A binder for this site on 3-dehydroquinate dehydratase from Actinomycetota has to cover nonpolar side chains while accommodating the charged ones beside them. The surface is largely helical, with leucine and aromatic residues lying among glutamates and aspartates, and a carboxylate is costly to remove from water unless it receives a polar partner.

The target sequence is: MKNIHLVNGPNLNLLGKREPEKYGNLTFEELIRTIGAYLEDKGLVLISNQSNQEGDIIDFIHKANADSNCLGLIINPGGYTHTSISIRDAILSIEHKTVEVHITDPSKREEFRQKNLIHDVVSTSIVGHGTDGYFEAVDYLIDNE

The starting design, a 68-residue minibinder, is: MDVEEFVDEIVEEYAERGLSAIIVAEGDEIRVFLNGRSLSKRYRFPVEEDEVLYAVAYKGRPYRVVKR

In silico complex, binder last:
């Protein structure tokens, strides 16, 4: 049985609790459970981890790389997208296809969010599609090998 | 009709319409989140005390019901 690793960065645990106009009312736990259900229907397992700490995110990426059953990695690095060379380097160190996801489109937000250190080291990016982006990321990993 | 059957009917309707939806059945209600963002519909429907059901309609694809 194959695993998809999902890594969410800072503040994603507050989904459904803050800024519902921007992110909606679905909570982070509800989102993770439904992604898991979607994978179970396909005979796959979701391994989901979230942290507000850069080092934890790096360790989650390394865990995915060490998983012999890993089909791929989905990552929403949160604000670390714009600042973390260390997460960028962690993604470069793994063999598995990686999909970058953002619930909102940073190009329509603050100027300081325009730099993306992750985009050019992942297999593809899904930006501004809301929580549907996570399901699109799953499909990308399934459809591309 | 039990909660699983009702959730199945809901998710199949959204899937047949080509709409993305996340469905959560918990407590005394079923909540439907269109495109995973906005609560689009709420049904009053008792769910057994220790159950949470999740389902997904996405690009016309099959849904999954998971009990806790």
């Amino acid at each position: 049985m194959k695993n998809i690793h999902l890594v969410n960065g800072p503040n994603l645990n507050l989904l459904g609790k803050r800024e519902p106009e921007k992110y909606g009312n679905l909570t982070f736990e509800e989102l993770i459970r439904t992604i898991g259900a979607y994978l179970e229907d396909k005979g796959l397992v979701l391994i989901s981890n979230q942290s507000n700490q850069e080092g934890d995110i790096i360790d989650f990426i390394h865990k995915a790389n060490a998983d012999s059953n890993c089909l791929g990695l989905i990552i929403n690095p949160g604000g670390y997208t714009h600042t973390s060379i260390s997460i960028r380097d962690a993604i470069l160190s793994i063999e598995h296809k990686t999909v970058e996801v953002h619930i909102t489109d940073p190009s329509k937000r603050e100027e300081f969010r325009q730099k993306n250190l992750i985009h050019d080291v992942v297999s593809t990016s899904i930006v501004g599609h809301g929580t549907d982006g996570y399901f699109e990321a799953v499909d990308y990993l399934i459809d591309n090998e | 009709m039990d909660v699983e059957e009702f959730v199945d009917e809901i998710v199949e309707e959204y899937a047949e319409r080509g709409l993305s939806a996340i469905i959560v059945a918990e407590g005394d209600e079923i909540r439907v989140f269109l495109n995973g963002r906005s609560l689009s519909k709420r049904y009053r429907f008792p769910v057994e005390e220790d159950e949470v059901l999740y389902a997904v309609a996405y690009k016309g694809r099959p849904y999954r019901v998971v009990k806790r």

All structures and effects on binding described here come from a structure prediction model and its assessment of the interface, not from measurement. Each candidate carries replacements in the incumbent, the best binder design so far, and is compared with it. Residues belong to the binder unless assigned to the target.

The first candidate combines E26I and R61Q. Both original residues lie near like charges: Glu26, on strand 1, near target Glu30, and Arg61, on strand 5, near target Lys42. The candidate is a poorer predicted binder. The model cannot place it reliably, so no new contacts explain why removing two apparent repulsions fails to help.

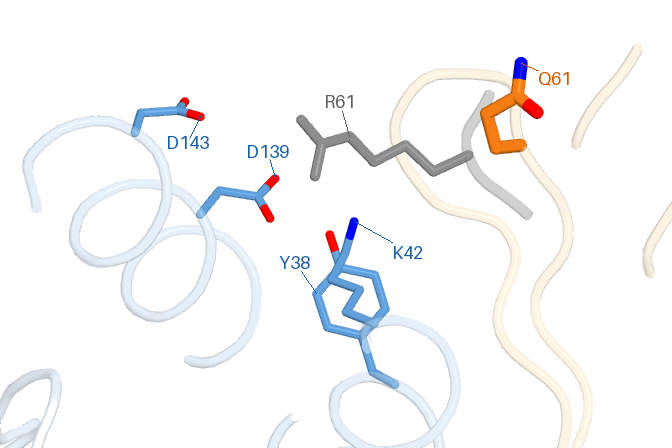
R61Q beside target Tyr38, Lys42, Asp139 and Asp143, with the old side chain gray, the new one orange and target residues blue. In every panel, a dashed line is a polar contact in that particular model; the text follows the consensus of the predictions, so the two can differ.

Next come Y58V and K59D. Tyr58, on strand 4, rests against target Tyr38, Phe135 and Glu136 and hydrogen-bonds to that glutamate's backbone, while loop residue Lys59 has no consistent partner. By the model, this candidate is less likely to bind. Its position is uncertain, but valine probably covers less surface than the ring, and aspartate may be unwelcome near an acidic helix.

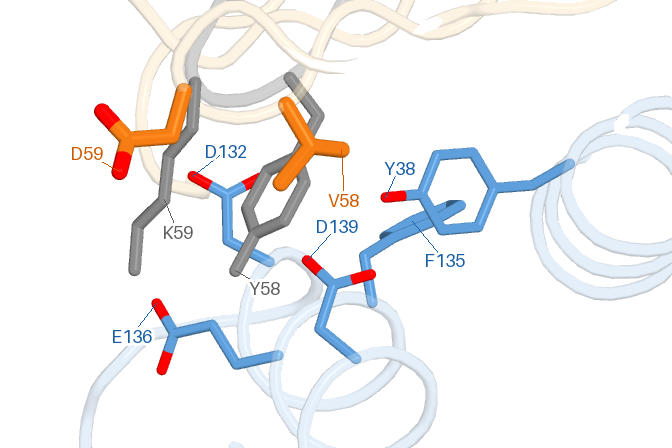
Y58V and K59D with target Tyr38, Phe135, Glu136 and Asp139.

G36T replaces a loop glycine that grazes target Leu26 and Thr131. The result is superior by the score and becomes the incumbent. Thr36 makes no lasting contact itself, but its neighbors gain some: Asn35 with target Asp132, and Arg37 with target Leu15. Threonine allows fewer backbone conformations than glycine and may hold the loop in a useful shape.

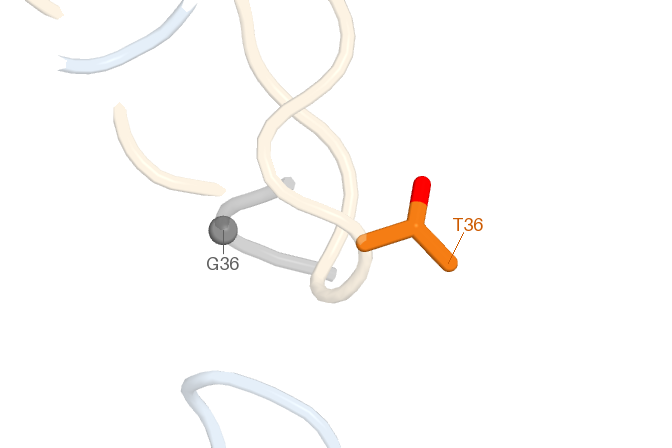
G36T, with the old binder laid onto the new pose and no target residue close enough to draw.

S38L alters a loop serine that brushes target Asn25, and V65H a strand 5 valine lying against target Ala37. Together they give a better predicted binder, and both are carried forward. Leu38 and His65 touch those same partners only lightly, so the contacts neither explain the gain nor assign it to either replacement.

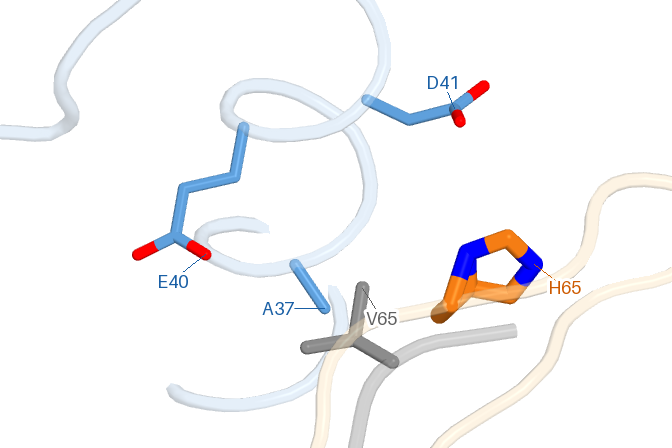
V65H with target Ala37, Glu40 and Asp41.

R31S and K59Y replace two basic residues. In the incumbent, Arg31 on strand 2 forms a salt bridge with target Glu30, and Lys59 now forms one with target Glu136. The candidate is far inferior by the score. No dependable binding arrangement emerges. Losing two charge pairs on an acidic surface is a plausible cause, though their shares cannot be separated.

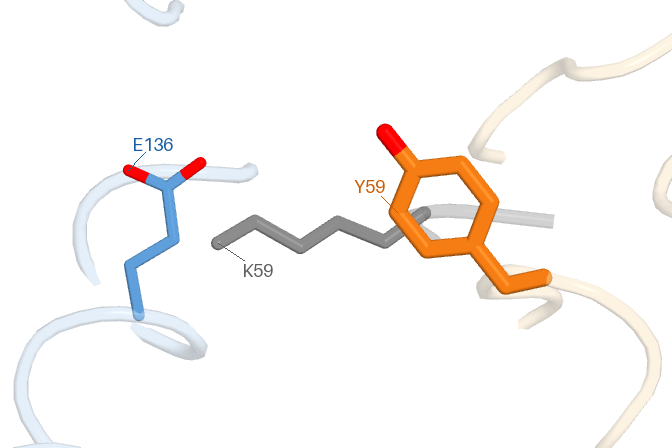
K59Y near target Glu136, with the variant laid onto the earlier design's pose.

V56P acts alone on strand 4, where Val56 nestles against target Thr34, Tyr38 and Phe135. The model finds this candidate far less likely to bind. It has no reliable placement on the target. Proline lacks the amide hydrogen used in strand pairing, so it may distort the sheet as well as disturb the valine's packing.

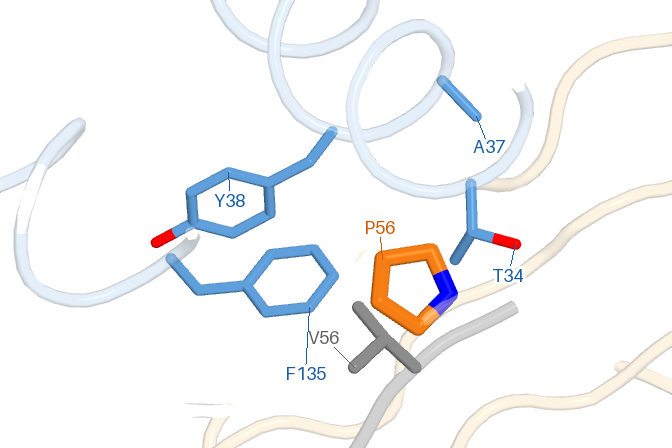
V56P with target Thr34, Ala37, Tyr38 and Phe135.

Another candidate pairs L34S with Y63E. Loop residue Leu34 only skims target Thr131, whereas Tyr63, on strand 5, leans on target Tyr38. This is a much poorer predicted binder. Its contacts cannot be read with confidence. Exchanging an aromatic ring for a carboxylate near target Asp41 could be responsible, although serine might also unsettle the loop.

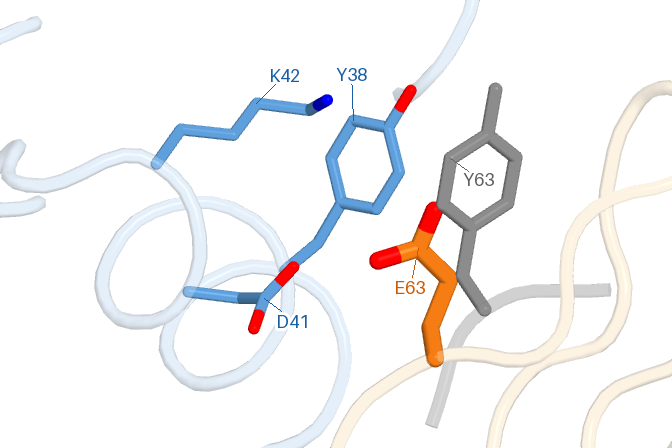
Y63E with target Tyr38, Asp41 and Lys42.

R31Y and Y58H follow. Arg31 pairs with target Glu30, while Tyr58 now contacts target Tyr38, Asp132, Phe135 and Glu136 and hydrogen-bonds to target Asp139. By the score, the candidate is greatly inferior. His58 stays against target Phe135 and Glu136 and hydrogen-bonds to both aspartates, but Tyr31 finds no steady partner, and Asn35 loses a hydrogen bond to target Asp132. The missing salt bridge is a reasonable suspect, though the smaller ring at position 58 may contribute.

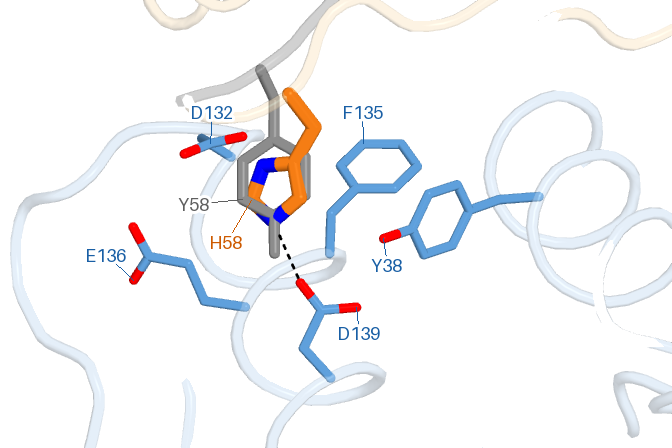
Y58H with target Tyr38, Asp132, Phe135, Glu136 and Asp139.

V24I and G27D change a strand 1 valine that just reaches target Leu26 and Glu30, and a loop glycine with no regular contact. The candidate is more likely to bind, by the model, and becomes the incumbent. Ile24 settles against target Glu30, while Asp27 remains unengaged. Elsewhere, Arg37 gains a salt bridge to target Glu19, the Leu39 backbone hydrogen-bonds to target Asn25, and Tyr54 meets target Ala37. Glu26 no longer crowds target Glu30, and Tyr58 leaves target Tyr38. These scattered changes suggest a small reseating of the binder, which either replacement could cause.

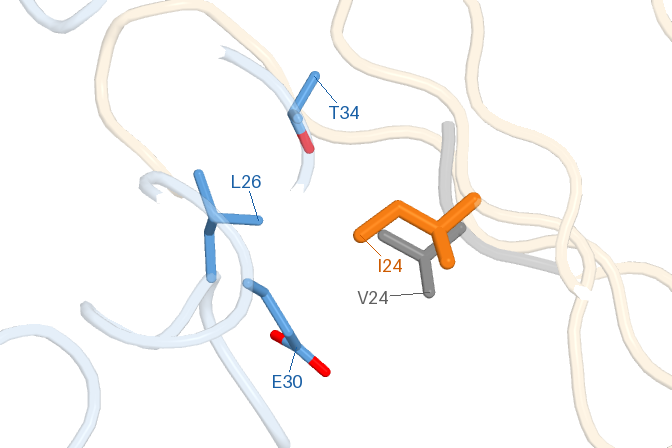
V24I with target Leu26, Glu30 and Thr34.

K67R replaces a strand 5 lysine that has no persistent contact with the target. The candidate is about equal by the score, and the incumbent stays. Arg67 is likewise unpartnered, which may explain the indifference, although the Asn35 backbone loses a hydrogen bond to target Thr131 and His65 loses contact with target Glu40.

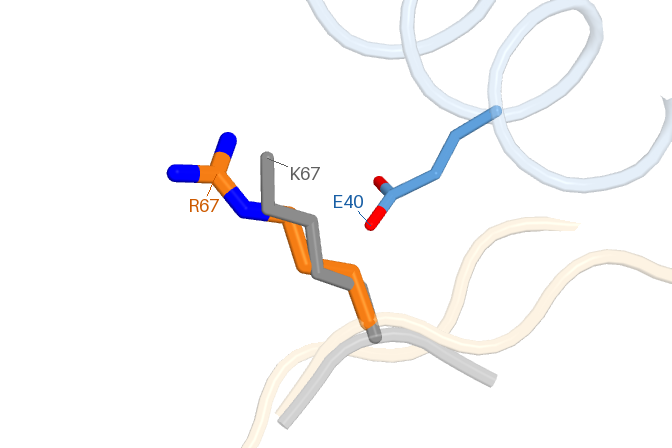
K67R with target Glu40.

D50E adds a methylene group to a loop aspartate, also without a steady target partner. It yields a far poorer predicted binder. Glu50 remains unengaged, but Asn35 loses hydrogen bonds to target Thr131 and Asp132, while Arg37 gains a main-chain bond to target Asn25. The effect appears indirect, and the contacts do not show how it travels from position 50.

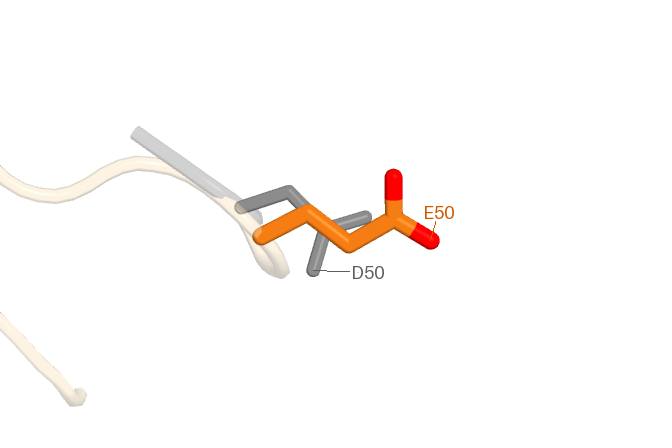
D50E, with no target residue close enough to draw.

I24Y and F33Y place tyrosines on strands 1 and 2. Ile24 lies against target Glu30, and Phe33 covers target Asn25 and Leu26. According to the model, the candidate is much less likely to bind. No convincing complex forms. The extra bulk at position 24, the new hydroxyl at position 33, or both may be hard to fit here.

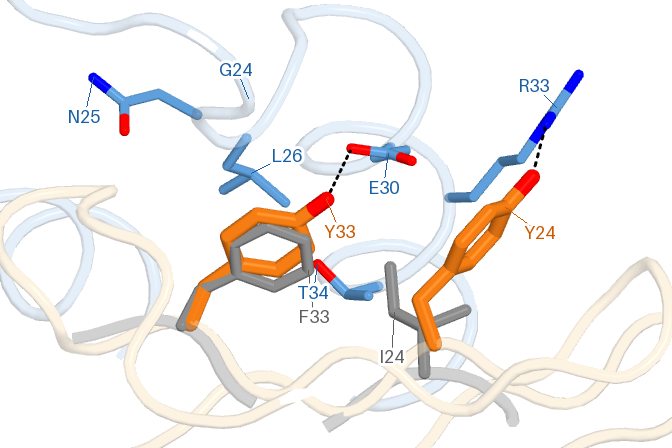
I24Y and F33Y with target Asn25, Leu26, Glu30 and Thr34.

L39A shortens the loop residue whose backbone bonds to target Asn25, and Y58F removes the hydroxyl from the tyrosine that bonds to target Asp139. The pair is far inferior by the score. Phe58 keeps the ring's contacts with target Asp132, Phe135 and Glu136 but lacks the hydrogen bond, and Ala39 disengages. Asn35 rearranges around target Gly130 and Thr131, and Arg37 leaves target Leu15. Both the hydroxyl and leucine's support of the loop may matter, but neither is tested alone.

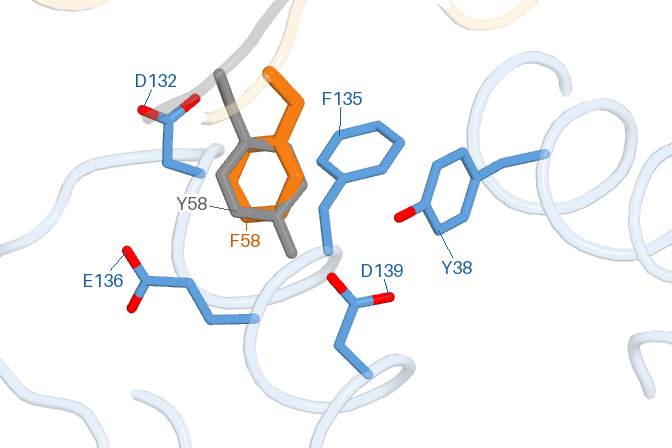
Y58F with target Asp132, Phe135, Glu136 and Asp139.

R31Y and V56P now appear together, at the arginine paired with target Glu30 and the valine touching target Phe135. The candidate is a much poorer predicted binder. The model settles on no trustworthy arrangement. Because V56P alone has a similar effect on an earlier incumbent, proline may suffice, and little can be inferred about Tyr31.

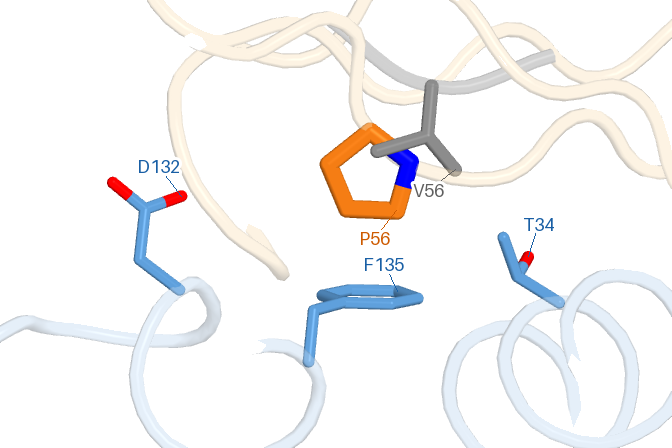
V56P with target Thr34, Asp132 and Phe135, the variant laid onto the earlier design's pose.

Y63L replaces a tyrosine that now lies across target Tyr38 and Asp41 and hydrogen-bonds to the backbone of the former. By the model, this candidate is far less likely to bind. Leu63 retains only the packing with target Tyr38. Arg37 loses its salt bridge to target Glu19 and Tyr54 leaves target Thr34, although these two binder positions are not the only story: Tyr58 regains target Tyr38, and Arg37 adds a main-chain bond to target Asn25. Nonpolar bulk alone seems insufficient at position 63, where tyrosine offers both reach and a hydroxyl.

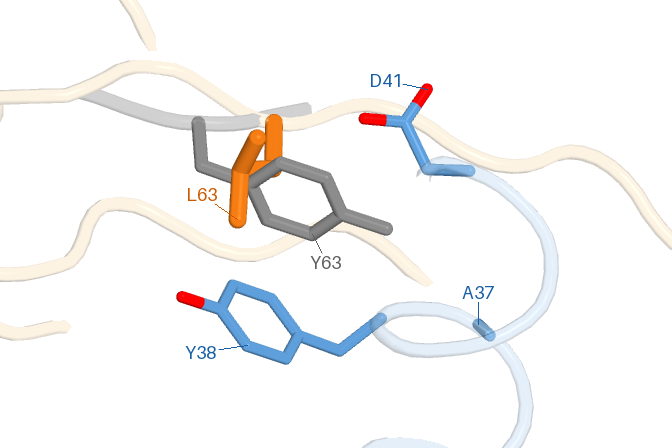
Y63L with target Ala37, Tyr38 and Asp41.

E26Y and R61Y replace residues that now form salt bridges, Glu26 with target Arg33 and Arg61 with target Asp139. The candidate proves greatly inferior by the score. Neither tyrosine holds a target contact, and Arg37 loses its bridge to target Glu19. Charges that look unfavorable in the starting complex thus appear useful in the incumbent, though the two are only ever changed together.

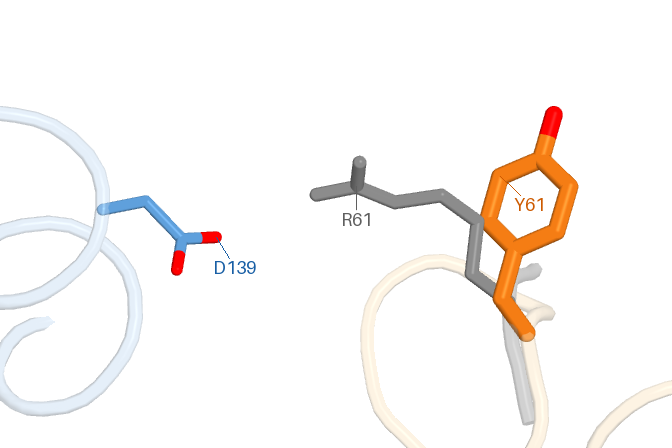
R61Y with target Asp139.

The best design overall carries V24I, G27D, G36T, S38L and V65H. It is a far better predicted binder than the start, and its interface is modelled with confidence.

Its sequence is: MDVEEFVDEIVEEYAERGLSAIIIAEDDEIRVFLNTRLLSKRYRFPVEEDEVLYAVAYKGRPYRHVKR

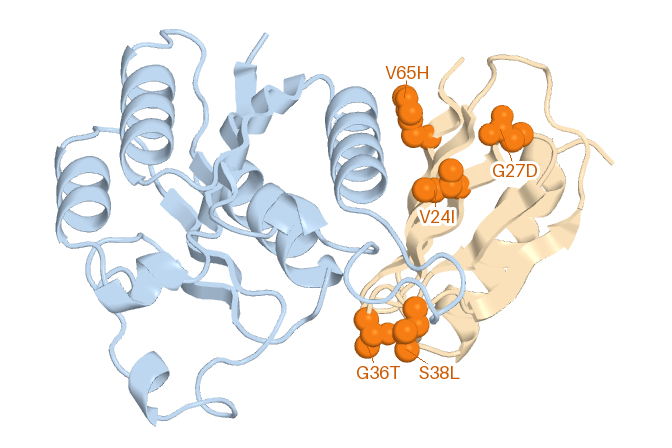
The final complex, with the target pale blue, the binder pale orange and the side chains that differ from the start as orange spheres.

For this target, the predictions favor a sheet with a nonpolar center and charged edges. Ile22, Ile24, Phe33, Tyr54 and Val56 together cover target Leu26, Glu30, Thr34, Ala37 and Phe135. Tyrosines at positions 58 and 63 combine packing with hydrogen bonds, to target Asp139 and the target Tyr38 backbone respectively. Around them, Arg31, Arg37, Lys59 and Arg61 answer target Glu30, Glu19, Glu136 and Asp139, while Glu26 pairs with target Arg33. The loop from Asn35 to Leu39 adds backbone hydrogen bonds and fares better with threonine than glycine at position 36.

The predictions disfavor proline in strand 4, loss of the tyrosine at position 63, and combinations that replace Tyr58, remove salt bridges or put tyrosines at positions 24 and 33. They also favor keeping Asp50, which shows that a conservative replacement at a position without target contacts can still carry a large predicted cost.